Side-chain replacements in a minibinder against Kayvirus UboC

A tryptophan on a helix of UboC, a Kayvirus protein, presents its broad indole ring at the site examined here. The site also includes a second tryptophan, other aromatic and aliphatic side chains, a short loop and several arginines. All structures and outcomes below are computational predictions, and none has been tested in the laboratory.

The target sequence, which may be one domain of the protein, is: MNKEQAKLKFETSIINYENQIKFLDPASMYTRGLIDAKGYSKLALKELEDTGKHSYEDTTWKDSYAKVFTDEEILEFLLSKPRVIFKGNQEKLDEIKKERDKKWKEATKDLPKGSPLGDLSKENYEKFWGALQWSREEREKLTQESRAYYENYLKEIKENK

The starting binder, of 86 residues, is: SLIESILEGMPESPLIERLRKHADEIQAFLDFLKGTLEYDKNDPKDVEKMKEGLKKFLKEQGVMDPNNEEEKKEADKVVDVIVDAQ

Predicted structure:
């Protein structure tokens, strides 16, 4: 691969990672992997610009990094995930998690440290697992809202073509 | 998540698919259990308590079929990997 081809692949990879990241949960391992790959691509591009040298030796593997995904392709990928949360709902998700943890602490406050959950009273055992069920139901509402947001955006993109 | 990454590296099965649906809840439960146990990953007794706790989660939440012996064996292996990664 010559220098100009390598530059194009690094620049294209950066754009592709940016387009994917803007629609993803920043806490997910998939998103963290993309953020790291973007950073690596930026460092490789700077090295190429400063020295004229690059490390792209195998085009088949690195050609997948050169693909620029459209917003439509990214939205379809996001909608294929069972538990997508768009950024506008992240604060609500964090509040649900905090409330679940609070309910868990309340259900177990009289449980001696090291004791199994089976030692809880029937009332507190039901409260503990009920808090998990409640948080699951609340998160499902946020997932449905996030899907509706992405579905509407995908519809707008398709209508403007 | 760590658990989603672990599960992506495992052979596909109905158990693995159900585990993916609960990955965030599993991690939250393990994080809570670590606090309750004052977890020391170098103490074999604490490791076993974490494994038993996770198995109980899978049974209580209907992730693992308690009447499927093959699935129980698969779950034991997956639990070992997940807890060892904690």
């Amino acid at each position: 691969m010559n220098k100009e081809q390598a530059k194009l692949k690094f620049e294209t990879s950066i754009i592709n990672y940016e387009n994917q990241i803007k629609f993803l949960d920043p806490a997910s391992m998939y998103t963290r992997g993309l953020i790291d790959a973007k950073g690596y691509s930026k460092l490789a591009l700077k090295e190429l610009e400063d020295t004229g040298k690059h490390s792209y030796e195998d085009t088949t593997w690195k050609d997948s990094y050169a693909k620029v995904f459209t917003d439509e392709e990214i939205l379809e990928f996001l909608l294929s995930k069972p538990r997508v949360i768009f950024k506008g709902n992240q604060e609500k998700l964090d509040e649900i998690k905090k409330e679940r943890d609070k309910k868990w602490k309340e259900a177990t406050k009289d449980l001696p440290k090291g004791s199994p959950l089976g030692d809880l009273s029937k009332e507190n055992y039901e409260k503990f697992w009920g808090a998990l069920q409640w948080s699951r139901e609340e998160r499902e509402k946020l997932t449905q809202e996030s899907r509706a947001y992405y579905e509407n955006y995908l519809k707008e993109i398709k209508e403007n073509k | 998540s760590l658990i989603e990454s672990i599960l992506e590296g495992m052979p596909e099965s109905p158990l693995i698919e159900r585990l993916r649906k609960h990955a965030d809840e599993i991690q939250a439960f393990l994080d809570f259990l670590k606090g309750t146990l004052e977890y020391d990953k170098n103490d074999p007794k604490d490791v076993e308590k974490m494994k038993e706790g996770l198995k109980k989660f899978l049974k209580e939440q209907g992730v693992m079929d308690p009447n499927n012996e093959e699935e129980k064996k698969e779950a034991d292996k997956v639990v070992d990997v997940i807890v060892d990664a904690q």

The binder meets the target with its second and third helices and the loop between them. Each candidate is made from the best design so far and compared with it.

The first candidate carries F32→G, in the binder's second helix, where the phenylalanine lies against target W104, K105, T108 and F128. The prediction is a far worse binder. The variant cannot be placed reliably on the target. Glycine probably leaves the space among these residues empty, and it may also loosen the helix.

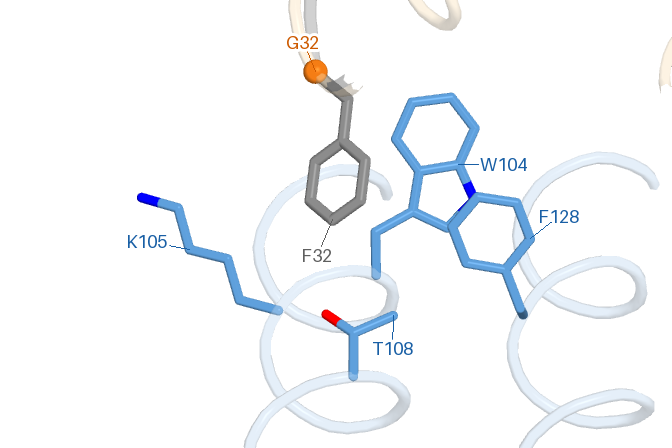
Binder F32→G laid onto the earlier design's pose, with the old side chain in gray, the new residue in orange and target W104, K105, T108 and F128 in blue. Throughout, dashed lines are the polar contacts of just the one model drawn; some don't hold up in repeat predictions, and the text doesn't count them.

D24→L and A28→L come together in the second helix. Binder D24 forms salt bridges with target R83 and R139, and binder A28 rests on target W104. The binder with both replacements is predicted to underperform the best design so far by a wide margin. No dependable bound arrangement emerges. Lost charge pairing and crowding of the tryptophan are both plausible causes, which this candidate cannot separate.

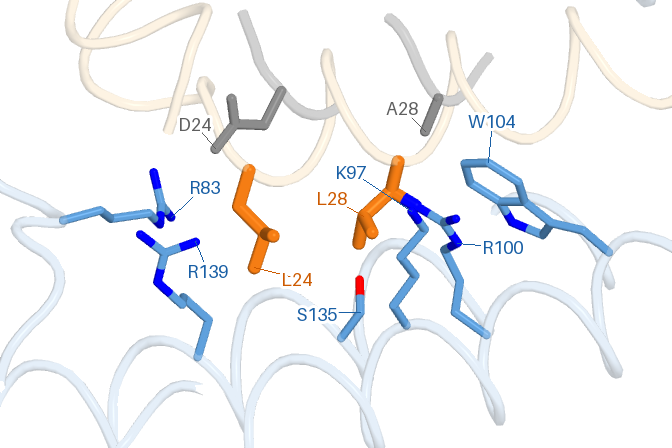
Binder D24→L and A28→L, with target R83, W104 and R139 among the residues drawn.

F32→H puts a smaller, polar ring where the binder's phenylalanine meets target W104, K105, T108 and F128. Its computed effect is to reduce binding sharply. The geometry of the complex becomes uncertain, suggesting that a ring alone is insufficient and that these neighbours need a larger, more hydrophobic surface.

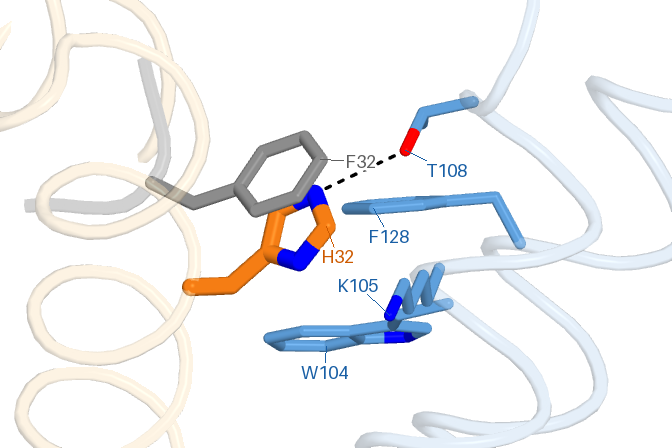
Binder F32→H beside target W104, K105, T108 and F128.

The next candidate pairs S5→L with A28→Y. Binder S5, in the first helix, has no consistent contact with the target, while binder A28 touches target W104. As modelled, this is a much poorer binder. Its position on the target is unresolved. Tyrosine may be too bulky for the space beside the tryptophan, although an effect of S5→L cannot be excluded.

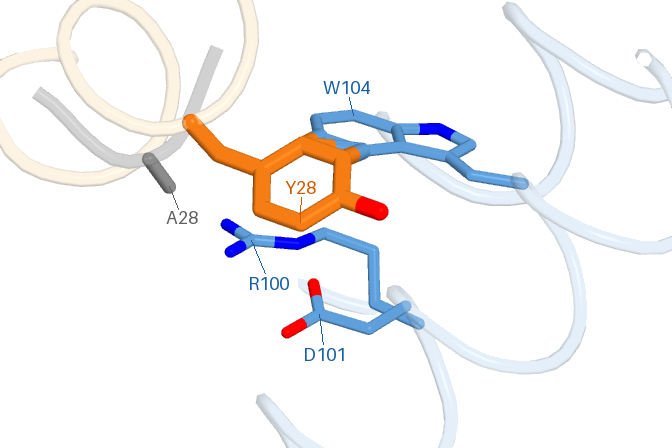
Binder A28→Y beside target R100, D101 and W104.

F32→V substitutes a short hydrophobic side chain for the ring that contacts target W104, K105, T108 and F128. The binder with valine is expected to fall far short of the best design so far. It finds no reliable placement. Valine probably cannot span the gap that phenylalanine fills, and its branching next to the backbone suits a helix poorly.

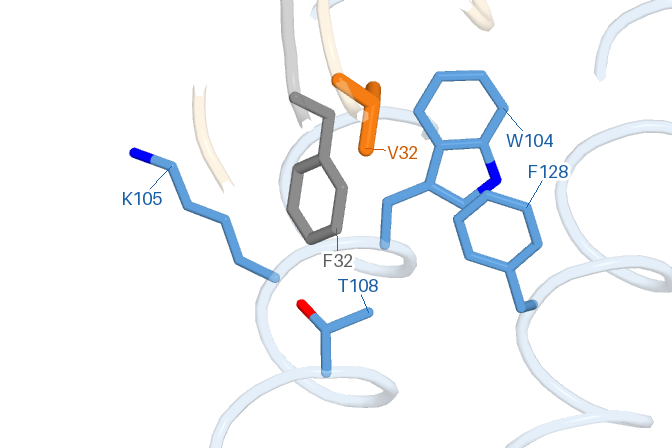
Binder F32→V beside target W104, K105, T108 and F128.

F32→I, facing the same target residues, is combined with K49→F in the binder's third helix, where the lysine only grazes target G114. What the pair does to predicted binding is reduce it greatly. No trustworthy contacts can be read from the complex. Neither replacement is isolated, but the result is consistent with binder position 32 needing a large, flat, nonpolar side chain.

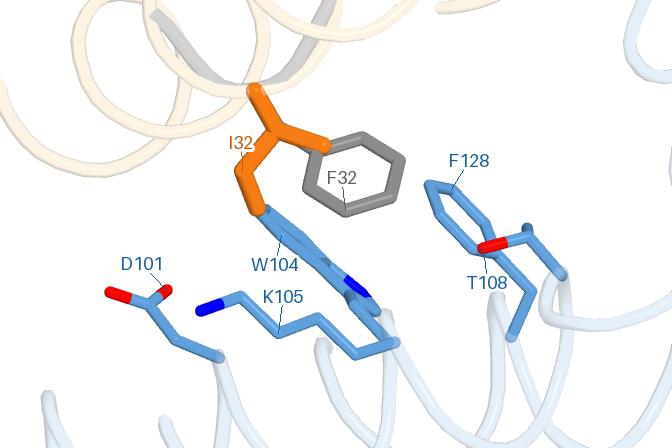
Binder F32→I laid onto the earlier design's pose, with target D101, W104, K105, T108 and F128.

F57→M alters the binder's third helix, where the phenylalanine sits against target W129 and L132. The prediction is a far better binder, and the replacement is carried forward. Methionine keeps both partners. Elsewhere, binder H22 and E25 come to lie against target R136, with the histidine also hydrogen bonding to it, while binder T36 and L37 lose their contacts with target G114. The flexible methionine may fit this hydrophobic surface more comfortably than a rigid ring, letting the second helix settle toward the arginine.

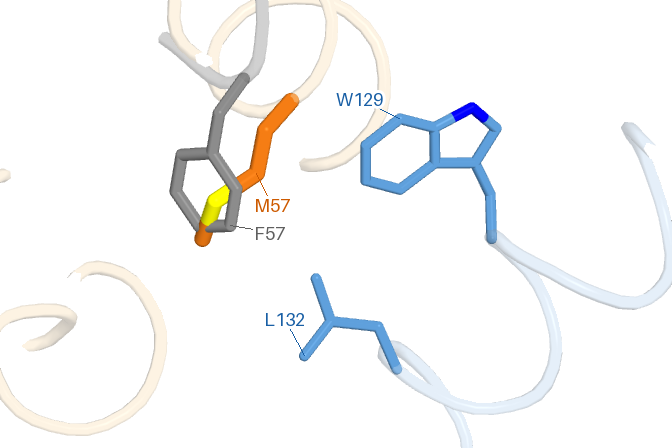
Binder F57→M beside target W129 and L132.

L33→V shortens a side chain of the second helix that touches target L117. The binder with this replacement is predicted to trail far behind the best design so far, which now contains M57. Valine makes no steady contact with the target, probably because it lacks the reach needed to meet that leucine.

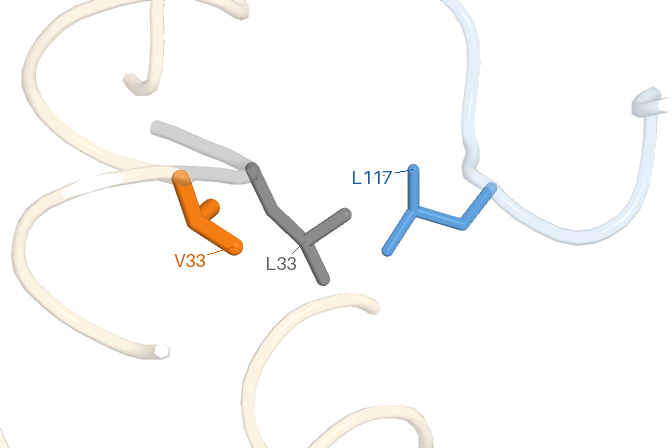
Binder L33→V beside target L117.

Q61→H lies in the binder's third helix, where the glutamine contacts target L132 and R136 and hydrogen bonds to the arginine through both side chain and backbone. Its modelled effect is to weaken binding severely. The bound arrangement is no longer well defined. A stiff imidazole ring may be unable to put a hydrogen-bonding group where the flexible glutamine does.

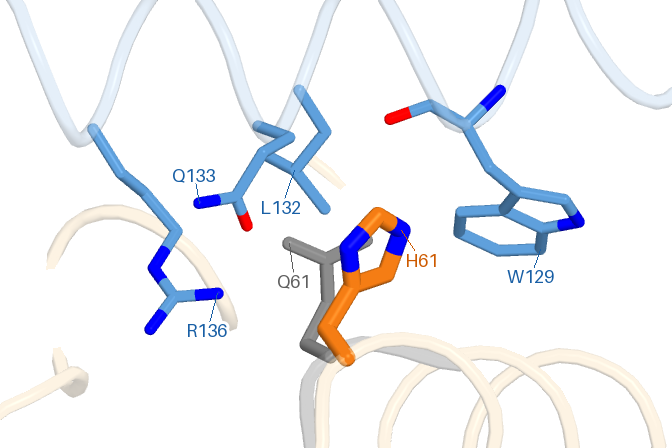
Binder Q61→H laid onto the earlier design's pose, with target W129, L132, Q133 and R136.

A28→K and E38→R both add positive charge. Binder A28 touches target W104, and binder E38, in the loop, lies along target K113. The computed result is a much worse binder. It cannot be positioned with confidence. Lysine may crowd the tryptophan, and either new charge may be repelled by the target's many basic residues, but their separate contributions are unknown.

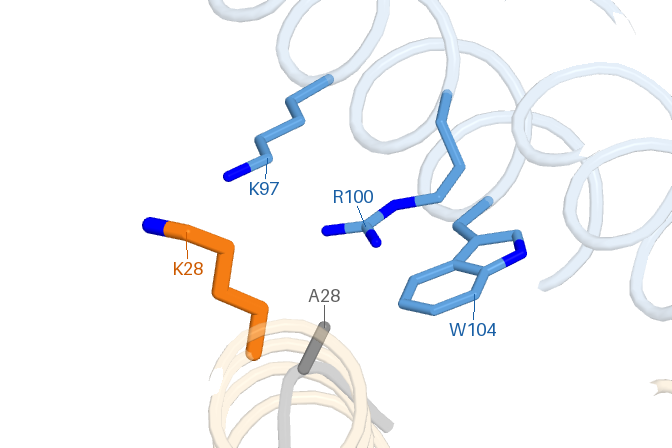
Binder A28→K beside target K97, R100 and W104.

A28→L is next made alone, enlarging the side chain that faces target W104. The binder with leucine here is expected to underperform the best design so far by a large margin. Again no credible placement results. This replacement is therefore damaging even with binder D24 intact. Since leucine is hydrophobic and favors helices, size is the likely problem, which also fits the tyrosine and lysine candidates.

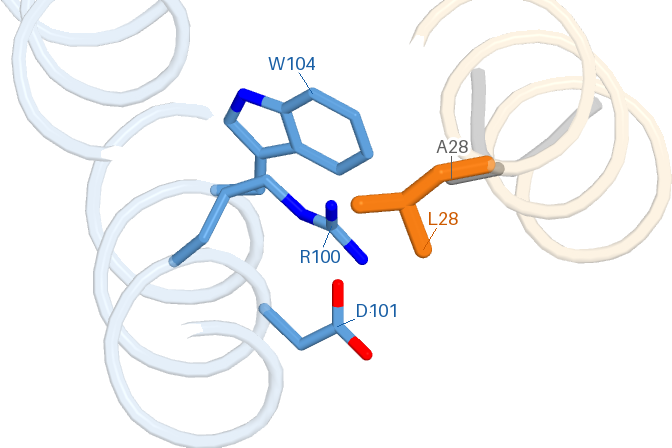
Binder A28→L laid onto the earlier design's pose, with target R100, D101 and W104.

L33→G removes the binder side chain that meets target L117. What this does to predicted binding is lower it steeply. The complex has no dependable geometry. As with valine, loss of the leucine-to-leucine contact is a likely cause, and glycine may additionally destabilize the helix.

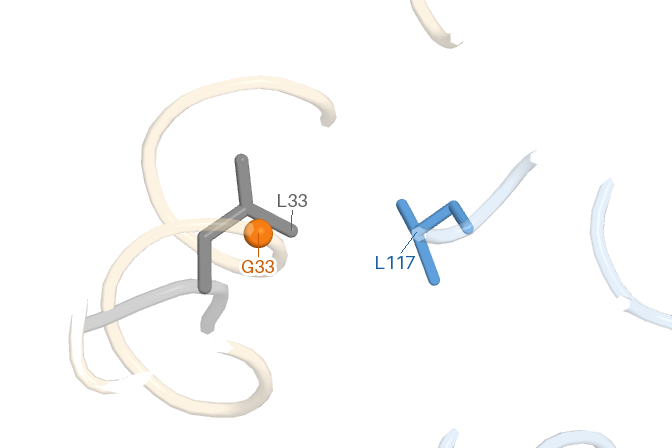
Binder L33→G beside target L117.

T36→S removes a methyl group near the end of the binder's second helix, where the threonine only brushes target K105 and K113. The prediction is a better binder, and the serine is kept alongside M57. Its backbone hydrogen bonds to target K113. Binder L37 also gains contact with target L117, and binder Q61 gains a hydrogen bond to the backbone of target W129. The smaller, unbranched residue may let the helix end sit more easily against the target loop.

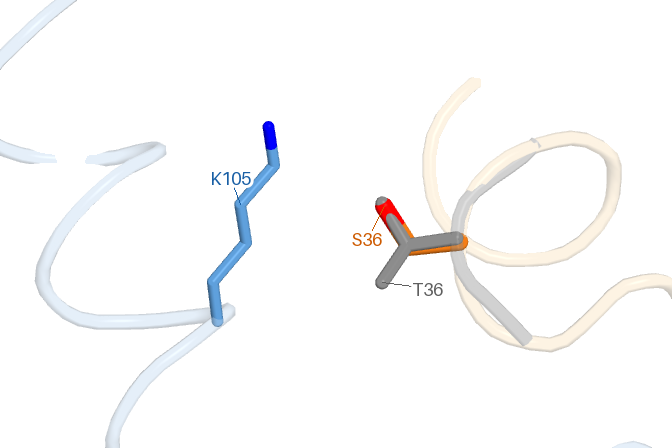
Binder T36→S beside target K105.

K21→D and K56→E each reverse a charge. Binder K21, in the second helix, touches target P82 and makes a backbone hydrogen bond to target R83, while binder K56, in the third, lies against target Y125 and W129. The binder with both is predicted to outbind the best design so far, and both are carried forward. Binder D21 makes backbone hydrogen bonds to target R83 and R136, and both it and binder E25 form salt bridges with the latter. Binder E56 keeps the aromatic contacts and adds a hydrogen bond to target Y125. The contacts just gained by binder L37 and Q61 are lost, as is the glutamine's backbone bond to target R136. Better charge complementarity is a plausible explanation, though neither replacement can be credited alone.

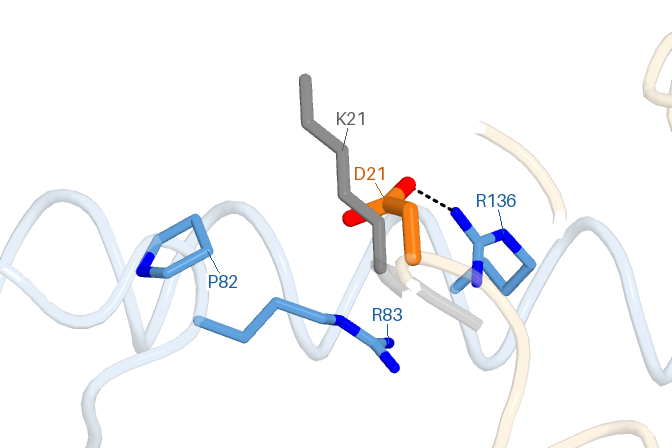
Binder K21→D beside target P82, R83 and R136.

E56→F replaces the binder glutamate that hydrogen bonds to target Y125 and rests against both that ring and target W129. Its computed effect is to reduce binding. Phenylalanine touches only the tyrosine and cannot hydrogen bond to it. Binder H22 also loses its hydrogen bond to target R136, and binder K49 its contact with target P116. A flexible chain with a polar tip appears to suit this position better than another ring.

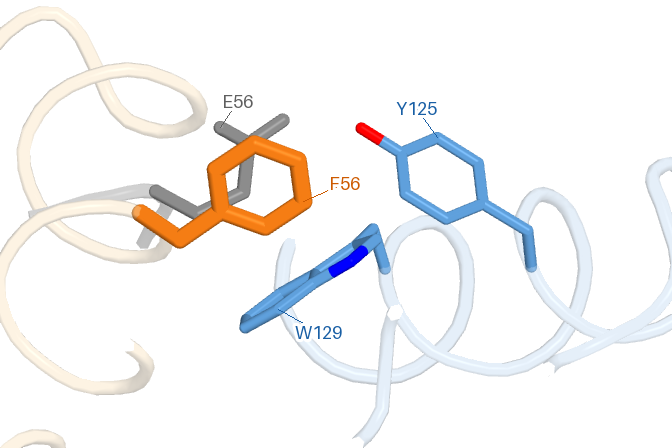
Binder E56→F beside target Y125 and W129.

Y39→F removes a hydroxyl in the binder's loop, where the tyrosine lies over target G114 and S115 and hydrogen bonds to the serine's backbone. As modelled, the change is about neutral, and the design retains tyrosine. Phenylalanine keeps both ring contacts without the hydrogen bond, suggesting that the ring matters more than the hydroxyl. Binder L33 also loses contact with target L117. The contacts do not explain why that loss is tolerated here when shortening the leucine is not.

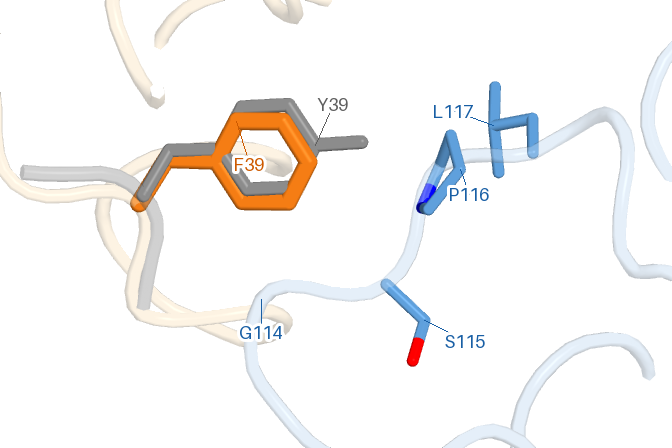
Binder Y39→F beside target G114, S115, P116 and L117.

The best design overall carries K21→D, T36→S, K56→E and F57→M. It is predicted to bind far better than the starting design, and its interface is modelled with confidence.

Its sequence is: SLIESILEGMPESPLIERLRDHADEIQAFLDFLKGSLEYDKNDPKDVEKMKEGLKEMLKEQGVMDPNNEEEKKEADKVVDVIVDAQ

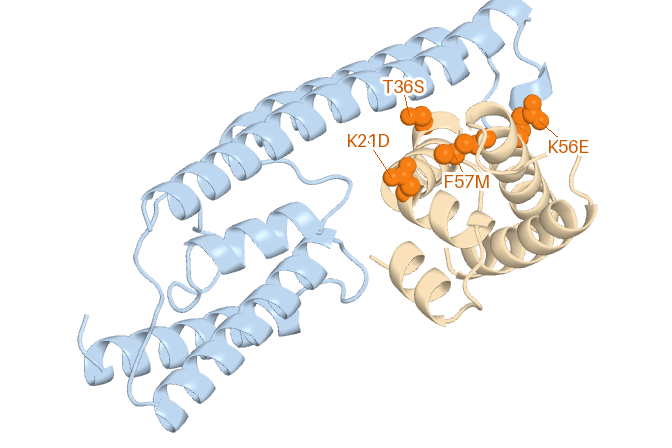
The whole final complex, with the target in pale blue, the binder in pale orange and the side chains that differ from the start as orange spheres.

The predictions favor a closely fitted hydrophobic face on the binder's second helix: phenylalanine at 32 against target W104 and F128, a small alanine at 28 against target W104, and leucine at 33 toward target L117. Binder F29 also lies in this face but is not varied. On the third helix, methionine is strongly preferred to phenylalanine at 57, against target W129 and L132, and glutamine to histidine at 61.

Around this core, the predictions favor serine over threonine at binder position 36 and accept either tyrosine or phenylalanine at 39. Acidic residues at binder positions 21 and 56 are favored as a pair, meeting target R136 and Y125, while binder D24 and E25 pair with target arginines. The changes to avoid are added bulk at binder position 28, smaller side chains at 32 or 33, phenylalanine at 56 and, more tentatively, extra positive charge facing this basic site.